# Minibinder design against a bacterial Ig-like domain-containing protein

The target is a bacterial Ig-like domain-containing protein from Bacilli.

Target sequence: MTVKESSISTTGLTVIFENNSDEQGVYSEDFLLEEEVEGNWYEVPTIVDEYGFAEPGYELPPSKTEEFTVDWESLYGNLDSGNYRIIKSMANVREPGDYDDYYLAAQFTIE

Starting binder sequence: GVTVRATVQRRPDDIKVLLQALRPDEDDPDRYTIFRYVVVNVRRYSREELAERLEERIAELPEEEREALREAVEELLDEVEELR

Predicted structure:
């Protein structure tokens, strides 16, 4: 997963997923933001106390590339200048009910 | 079937909880419904208040998710109590 540099703003960005495996990928709208401070990564605080989603997962077929636009304003507001990473979970699906979760990260900078 | 996960994360100034459920589509094995619900700053809630918030959110879900999450929620609540 990489960040589309031209898409970076204080309220969102577009990520690019590339599935170079033989397995079906599944992801959703959920994400996490972390900020690098003095060489350590810290979770960016939300401006809300609770949040959730329930929706269909998005497919990432083998050998496909997909773009996904993230708008974080409702959860985090406008990010300050700094070094960040966006984290998204991905499931590799082998069969119905047989899948593993893993995390993808991509770094970006707000100037 | 539905796969569920409940996690508790201790942070320096807070406790965060996450509920998750993944439901495969009955007619299309490549499609999933994803549920995720997060509560931050959970120390400000009593066990009963946190339980009520989680149950209220879960009550909107199909019975299979509700049933699968029931035990996970109890374990999560116990873990939060140990971390207070």
């Amino acid at each position: 997963m990489t960040v589309k540099e031209s898409s970076i703003s204080t309220t969102g960005l577009t990520v690019i997923f590339e599935n170079n495996s033989d397995e079906q990928g599944v992801y959703s709208e959920d994400f996490l933001l972390e900020e690098e401070v003095e060489g350590n990564w810290y979770e960016v605080p939300t401006i809300v106390d609770e949040y959730g989603f329930a929706e269909p997962g998005y497919e990432l077929p083998p050998s496909k590339t997909e773009e996904f636009t993230v708008d974080w304003e409702s959860l985090y507001g406008n990010l300050d200048s700094g070094n960040y990473r966006i984290i998204k979970s991905m499931a590799n699906v082998r069969e119905p009910g047989d899948y593993d979760d893993y995390y993808l990260a991509a770094q970006f900078t707000i100037e | 079937g539905v796969t569920v996960r409940a996690t508790v994360q201790r942070r320096p100034d807070d406790i965060k909880v996450l509920l998750q459920a993944l439901r495969p589509d009955e007619d299309d094995p490549d499609r999933y419904t994803i549920f995720r619900y997060v509560v931050v700053n959970v120390r400000r809630y009593s066990r009963e208040e946190l339980a009520e918030r989680l149950e209220e959110r879960i009550a909107e879900l199909p019975e299979e998710e509700r049933e699968a999450l029931r035990e996970a929620v109890e374990e999560l609540l116990d873990e939060v109590e140990e971390l207070r």

All structures and binding effects described here are computed, and none is a laboratory measurement.

1. Replacing Q20S in the binder's second strand and V40R in its third gives a predicted binder about as good as the starting design. Neither design settles into a reliable pose, so no contacts can be assigned. The start remains the parent sequence, the best design so far, on which each candidate is built and judged.

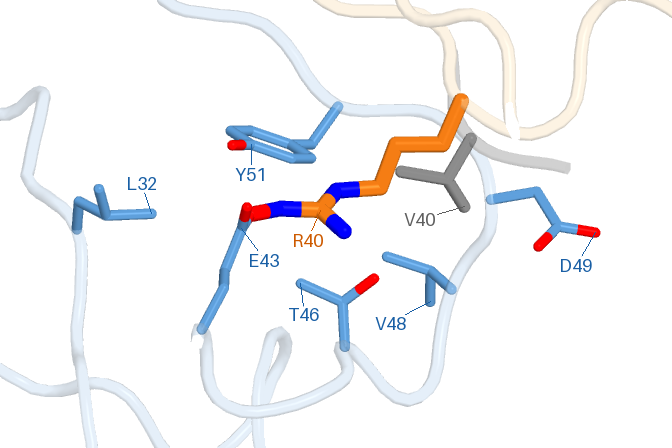
V40R is shown with the old side chain in gray, the new one in orange, and target residues including E43, T46, D49 and Y51 in blue. These views use one predicted model apiece and draw its polar contacts as dashes; the text counts only contacts that most of the models share.

2. With T3K in the first strand and T33Y and R36Y in the third, the modelled interaction suffers. Small threonines give way to larger side chains and an arginine becomes aromatic, but the binder's placement is too uncertain to say which matters.

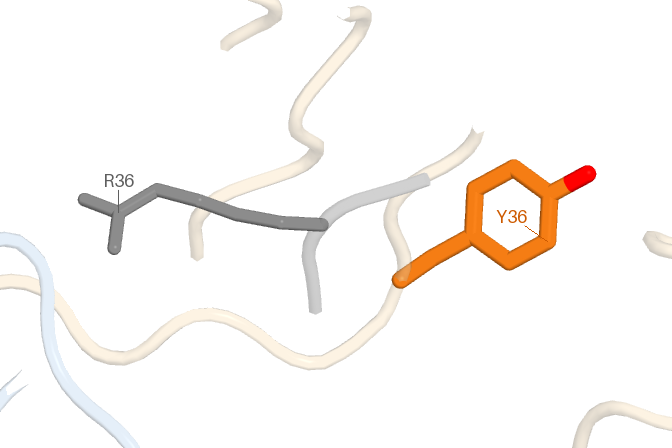
R36Y is shown with the old binder laid onto the new pose and no target residue near enough to draw.

3. As a result of I34M and V38I, both in the third strand, predicted affinity is lost. Both replacements keep their positions hydrophobic, and there is no dependable interface to explain the decline.

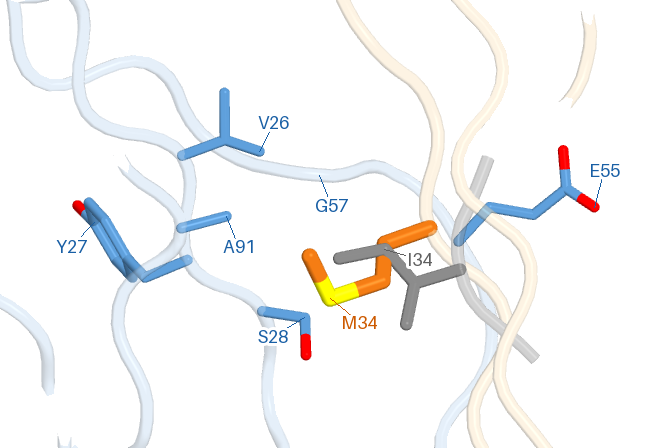
I34M is shown with target residues including V26, Y27, E55 and A91.

4. The candidate with Y37Q and V39N in the third strand is a worse predicted binder than the parent sequence. Polar amides replace residues that generally favor strands, which may be the cost, though the binding geometry is unresolved.

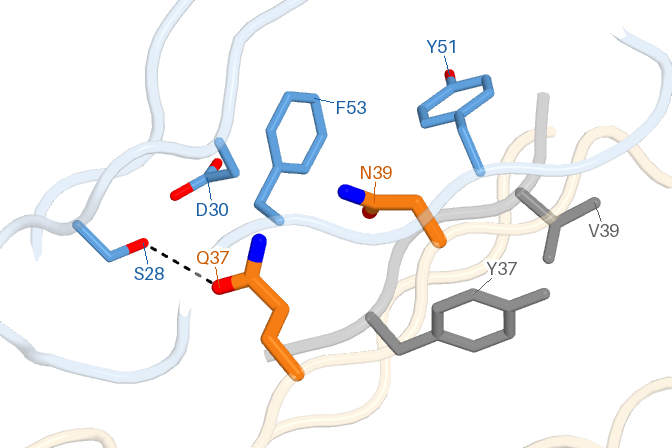
Y37Q and V39N are shown with target S28, D30, Y51 and F53, the old binder overlaid on the new pose.

5. When the third strand takes I34L and F35M, the computed interaction weakens. A beta branch and an aromatic ring are removed, but neither can be tied to a contact.

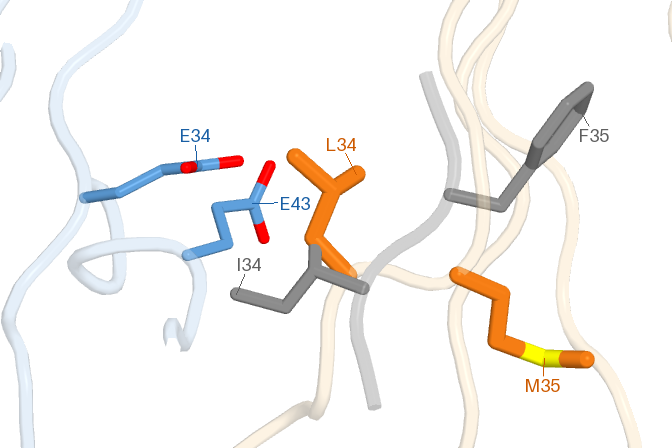
I34L and F35M are shown with target E34 and E43, the old binder overlaid on the new pose.

6. With the loop replacements R11K and R44E, plus I34Y in the third strand, expected affinity falls. Turning an arginine into a glutamate may be unfavorable against so acidic a target, an inference from sequence alone because the pose stays uncertain.

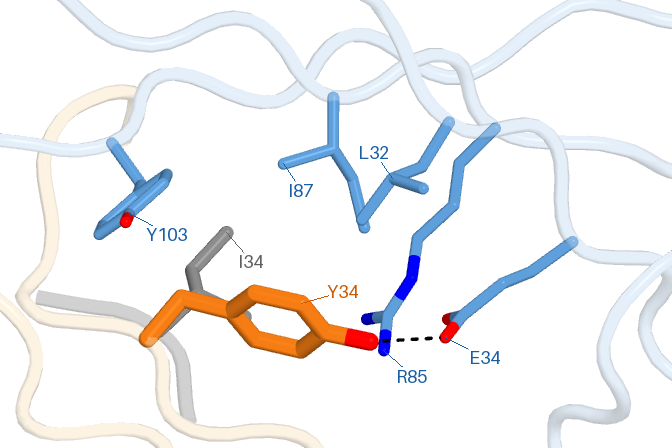
I34Y is shown with target residues including L32, I87 and Y103, the old binder overlaid on the new pose.

7. T3V, Q20N and F35H, in the first, second and third strands respectively, make a poorer predicted binder than the parent sequence. This candidate also lacks a trustworthy placement, leaving the cause open.

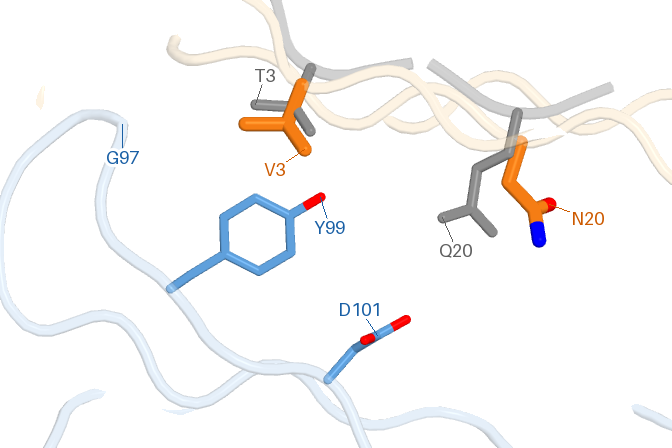
T3V and Q20N are shown with target G97, Y99 and D101.

8. With R5F in the first strand, D30R in a loop and T33H in the third strand, the modelled interaction suffers. The binder gains net positive charge, which here is not enough to give it a defined site.

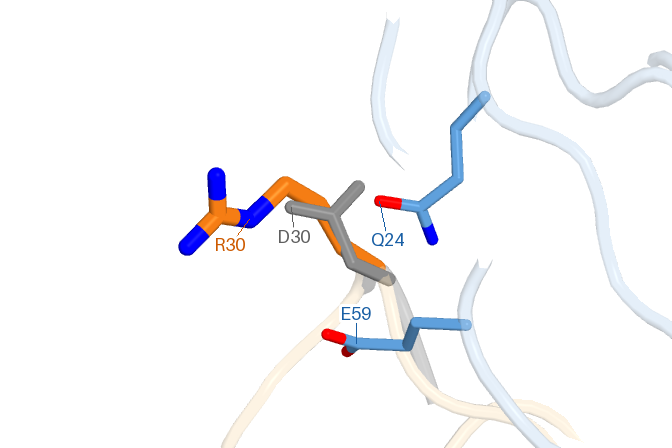
D30R is shown with target Q24 and E59.

9. K16W in the second strand, Y32R in the third and R44H in a loop together lower predicted affinity. No reliable contacts account for this, and the starting design is still the parent sequence.

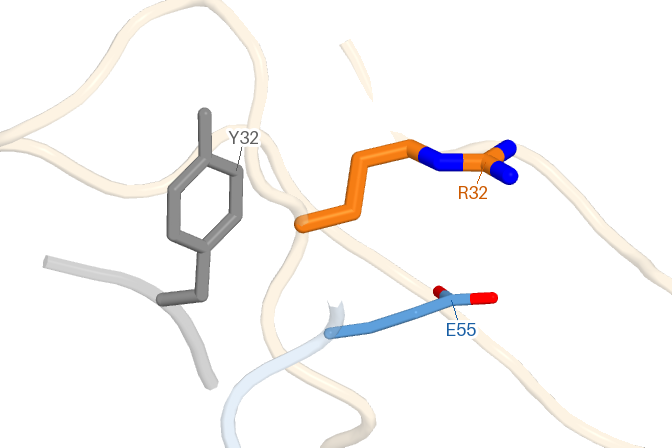
Y32R is shown with target E55, the old binder overlaid on the new pose.

10. The candidate with Y37F in the third strand and N41R in the following loop is a far better predicted binder than the parent sequence. A well-defined pose appears, with the third strand making backbone hydrogen bonds to the target at residues including D49 and E55. Binder F37, which keeps the ring but drops the hydroxyl, rests against target E50 and Y51. Binder R41 forms a salt bridge with target D49 and hydrogen-bonds to the target's T46 side chain and the backbone of T46 and V48. Arginine plausibly suits this acidic loop because it combines reach, positive charge and hydrogen-bond donors. Neither replacement is tested alone, and both are carried forward.

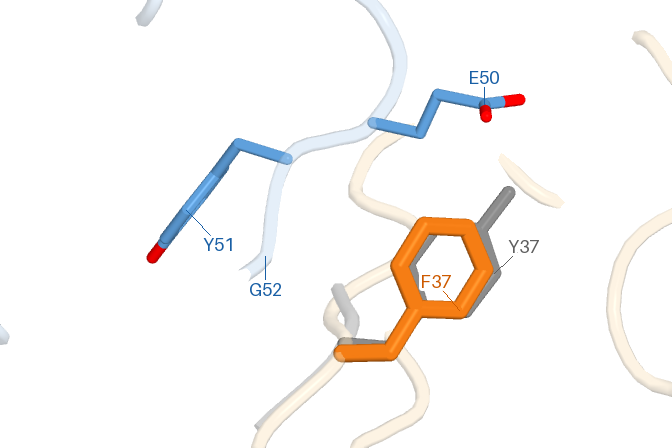
Y37F is shown with target E50, Y51 and G52.

11. With T33N and V40R in the third strand and the loop reversion R41N, the computed interaction suffers. Binder N41 still hydrogen-bonds to target D49, but it loses arginine's salt bridge and its bonds to T46 and V48. Binder R40 keeps the backbone bond to target D49 while trading valine's contact with Y51 for T46, and position 33 only grazes the target either way. Binder T3 gains a hydrogen bond to target Y99. Losing R41 seems the likeliest cost, and the parent sequence stays.

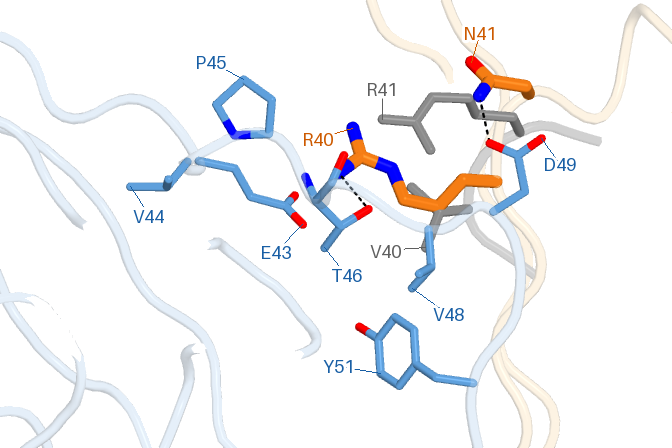
V40R and R41N are shown with target residues including T46, V48, D49 and Y51.

12. As a result of I34W and V40R in the third strand and R41N in the loop, much predicted affinity is lost. In the parent sequence, I34 lies against target F53 and G57, V40 against D49 and Y51, and R41 holds the loop around D49. The candidate has no reliable pose. It shares V40R and R41N with the previous one, so the steeper fall may reflect difficulty seating a bulky tryptophan without R41. It is set aside.

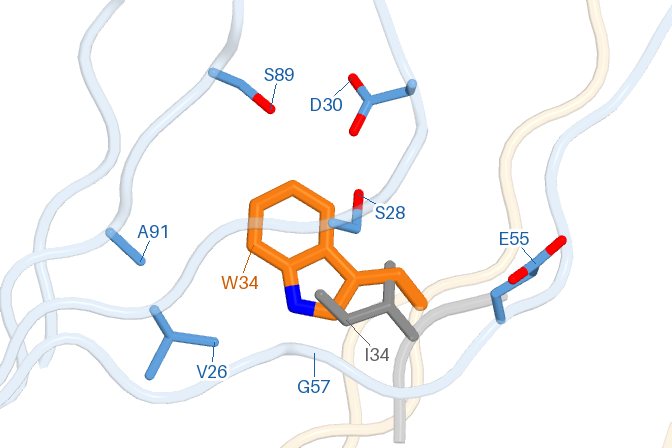
I34W is shown with target residues including V26, E55, S89 and A91.

13. With T3S in the first strand and T33N and I34W in the third, the modelled interaction benefits. Binder W34 keeps the backbone bond to target E55, but where isoleucine met F53 and G57, the indole spreads over the target's strand residues S89, M90, A91 and D101. Binder S3 adds a hydrogen bond to its contact with target Y99, while N33 remains peripheral. Binder D28 also no longer sits near the like-charged target E59, although R41 loses its bond to the target's T46 side chain. Broader packing is a plausible source of the gain, but I34W is not isolated, and candidate 12 suggests that any benefit depends on its neighbors. All three replacements enter the parent sequence.

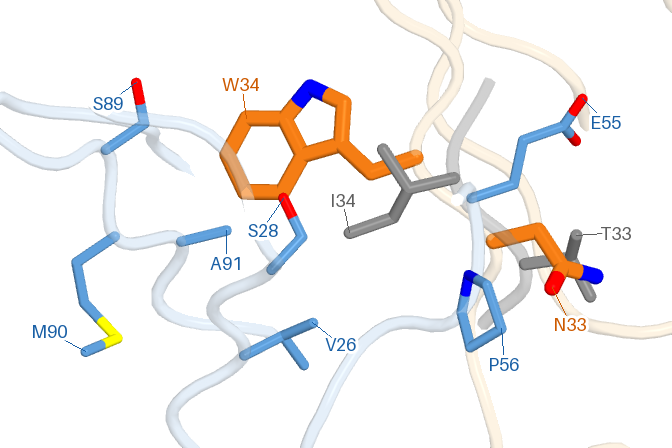
I34W and T33N are shown with target residues including E55, P56, S89, M90 and A91.

14. The candidate with P12E in a loop, Q20S in the second strand and V40R in the third is a better predicted binder than the parent sequence. Binder R40 preserves valine's backbone bond to target D49 and its contact with Y51. It adds a salt bridge to target E43, a hydrogen bond to the V44 backbone, and packing against P45 and T46. Binder E12 reaches target P45, where proline had no steady contact, and position 20 still has none. Nearby, binder R11 pairs with target E35, while binder R5 loses its salt bridge to target D101 and binder G1 takes over from S3 at target Y99. Q20S and V40R made no clear difference in candidate 1, and V40R accompanied losses in 11 and 12, all with asparagine at binder position 41. R40 may therefore help only when R41 secures the same target loop, though P12E could also contribute. All three are kept.

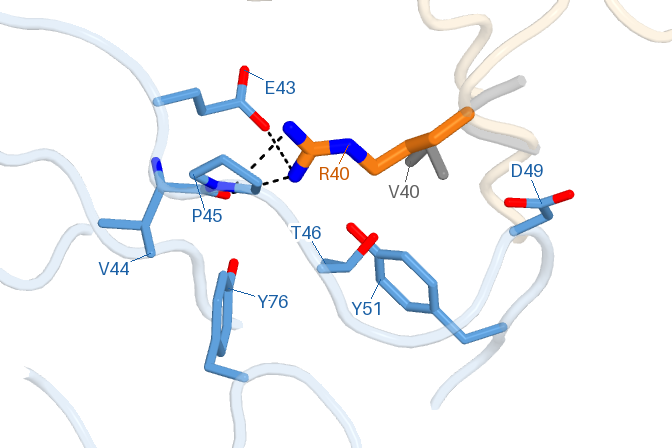
V40R is shown with target residues including E43, V44, P45, T46, D49 and Y51.

15. With V38G in the third strand and V42L in the following loop, the computed interaction suffers badly. Binder G38 retains the backbone bond to target Y51 but has no side chain to pack against it, and position 42 makes no steady contact before or after. The salt bridge from binder R11 to target E35 disappears as that from binder R5 to target D101 returns. Lost packing and a more flexible strand probably explain the drop, and neither replacement is kept.

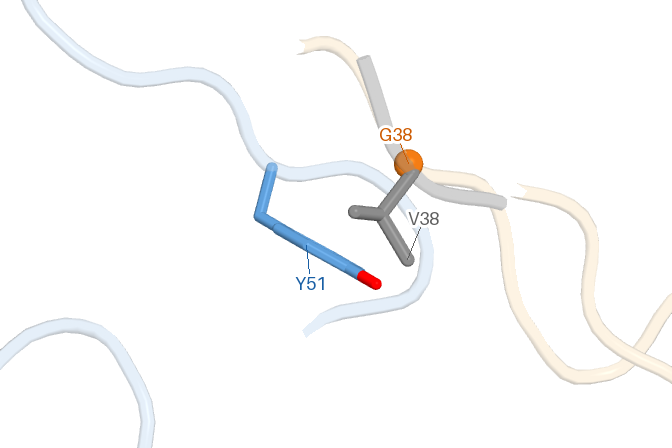
V38G is shown with target Y51.

16. As a result of Y32L and F37A in the third strand and R57E in the first helix, expected affinity falls sharply, and the pose becomes uncertain. In the parent sequence, Y32 covers target V26 and V93, F37 lies against target E50 and Y51, and R57 pairs with target E55. Removing the rings and setting an acid opposite an acid could each hurt, but their shares cannot be separated. The parent sequence stands.

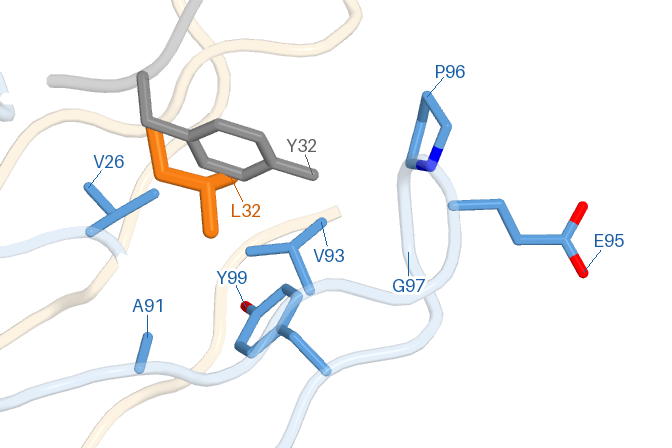
Y32L is shown with target residues including V26, A91, V93 and P96.

17. The candidate with P29I in a loop and W34S and R36Y in the third strand is a far worse predicted binder than the parent sequence, with no dependable placement. Binder P29 only brushes target P96, so the strand replacements are the likelier causes. Serine cannot cover the surface that W34 does, and tyrosine cannot reproduce the salt bridge from binder R36 to target D30. None is carried forward.

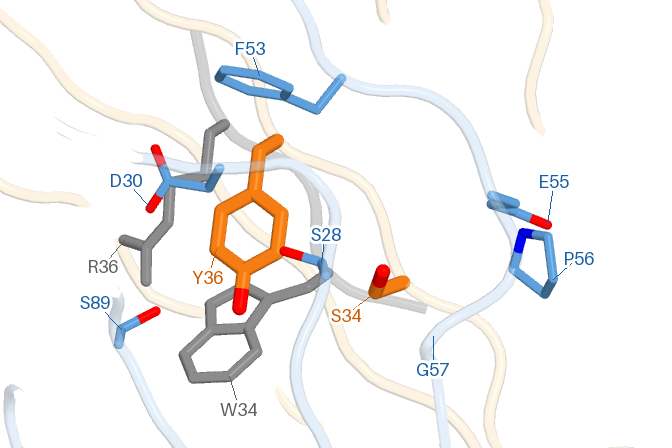
W34S and R36Y are shown with target residues including D30, F53, E55 and S89.

The best design overall is candidate 14, predicted to bind far better than the start and in a confident pose. It carries T3S, P12E, Q20S, T33N, I34W, Y37F, V40R and N41R.

Final binder sequence: GVSVRATVQRREDDIKVLLSALRPDEDDPDRYNWFRFVVRRVRRYSREELAERLEERIAELPEEEREALREAVEELLDEVEELR

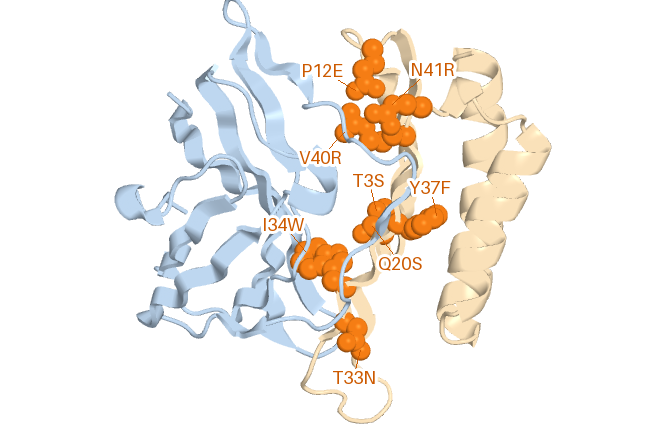
The final complex is shown with the target in pale blue, the binder in pale orange, and side chains that differ from the start as orange spheres.

The predictions favor a binder whose third strand runs along the target from D49 to G57, held by backbone hydrogen bonds from binder positions 32, 34, 38 and 40. They favor substantial packing side chains on that strand: tyrosine at 32 over target V26 and V93, tryptophan at 34 across target S89 to A91, phenylalanine at 37 against target E50 and Y51, and valine at 38 on target Y51.

Around this core they favor positive side chains matched to the target's acids. Binder R41 at target D49 appears central, with R40 at target E43 and R36 at target D30. Binder R11, K16, R23, R44, R53 and R57 supply further salt bridges. Binder positions 20 and 42 have no steady contact, and position 33 is marginal.

The predictions disfavor designs that put glycine in the pairing strand, shrink its aromatic residues, remove arginine from position 36 or 41, or place an acid opposite target E55. Because every candidate combines replacements, these preferences are best supported as a set, especially W34 and R40 in the company of R41.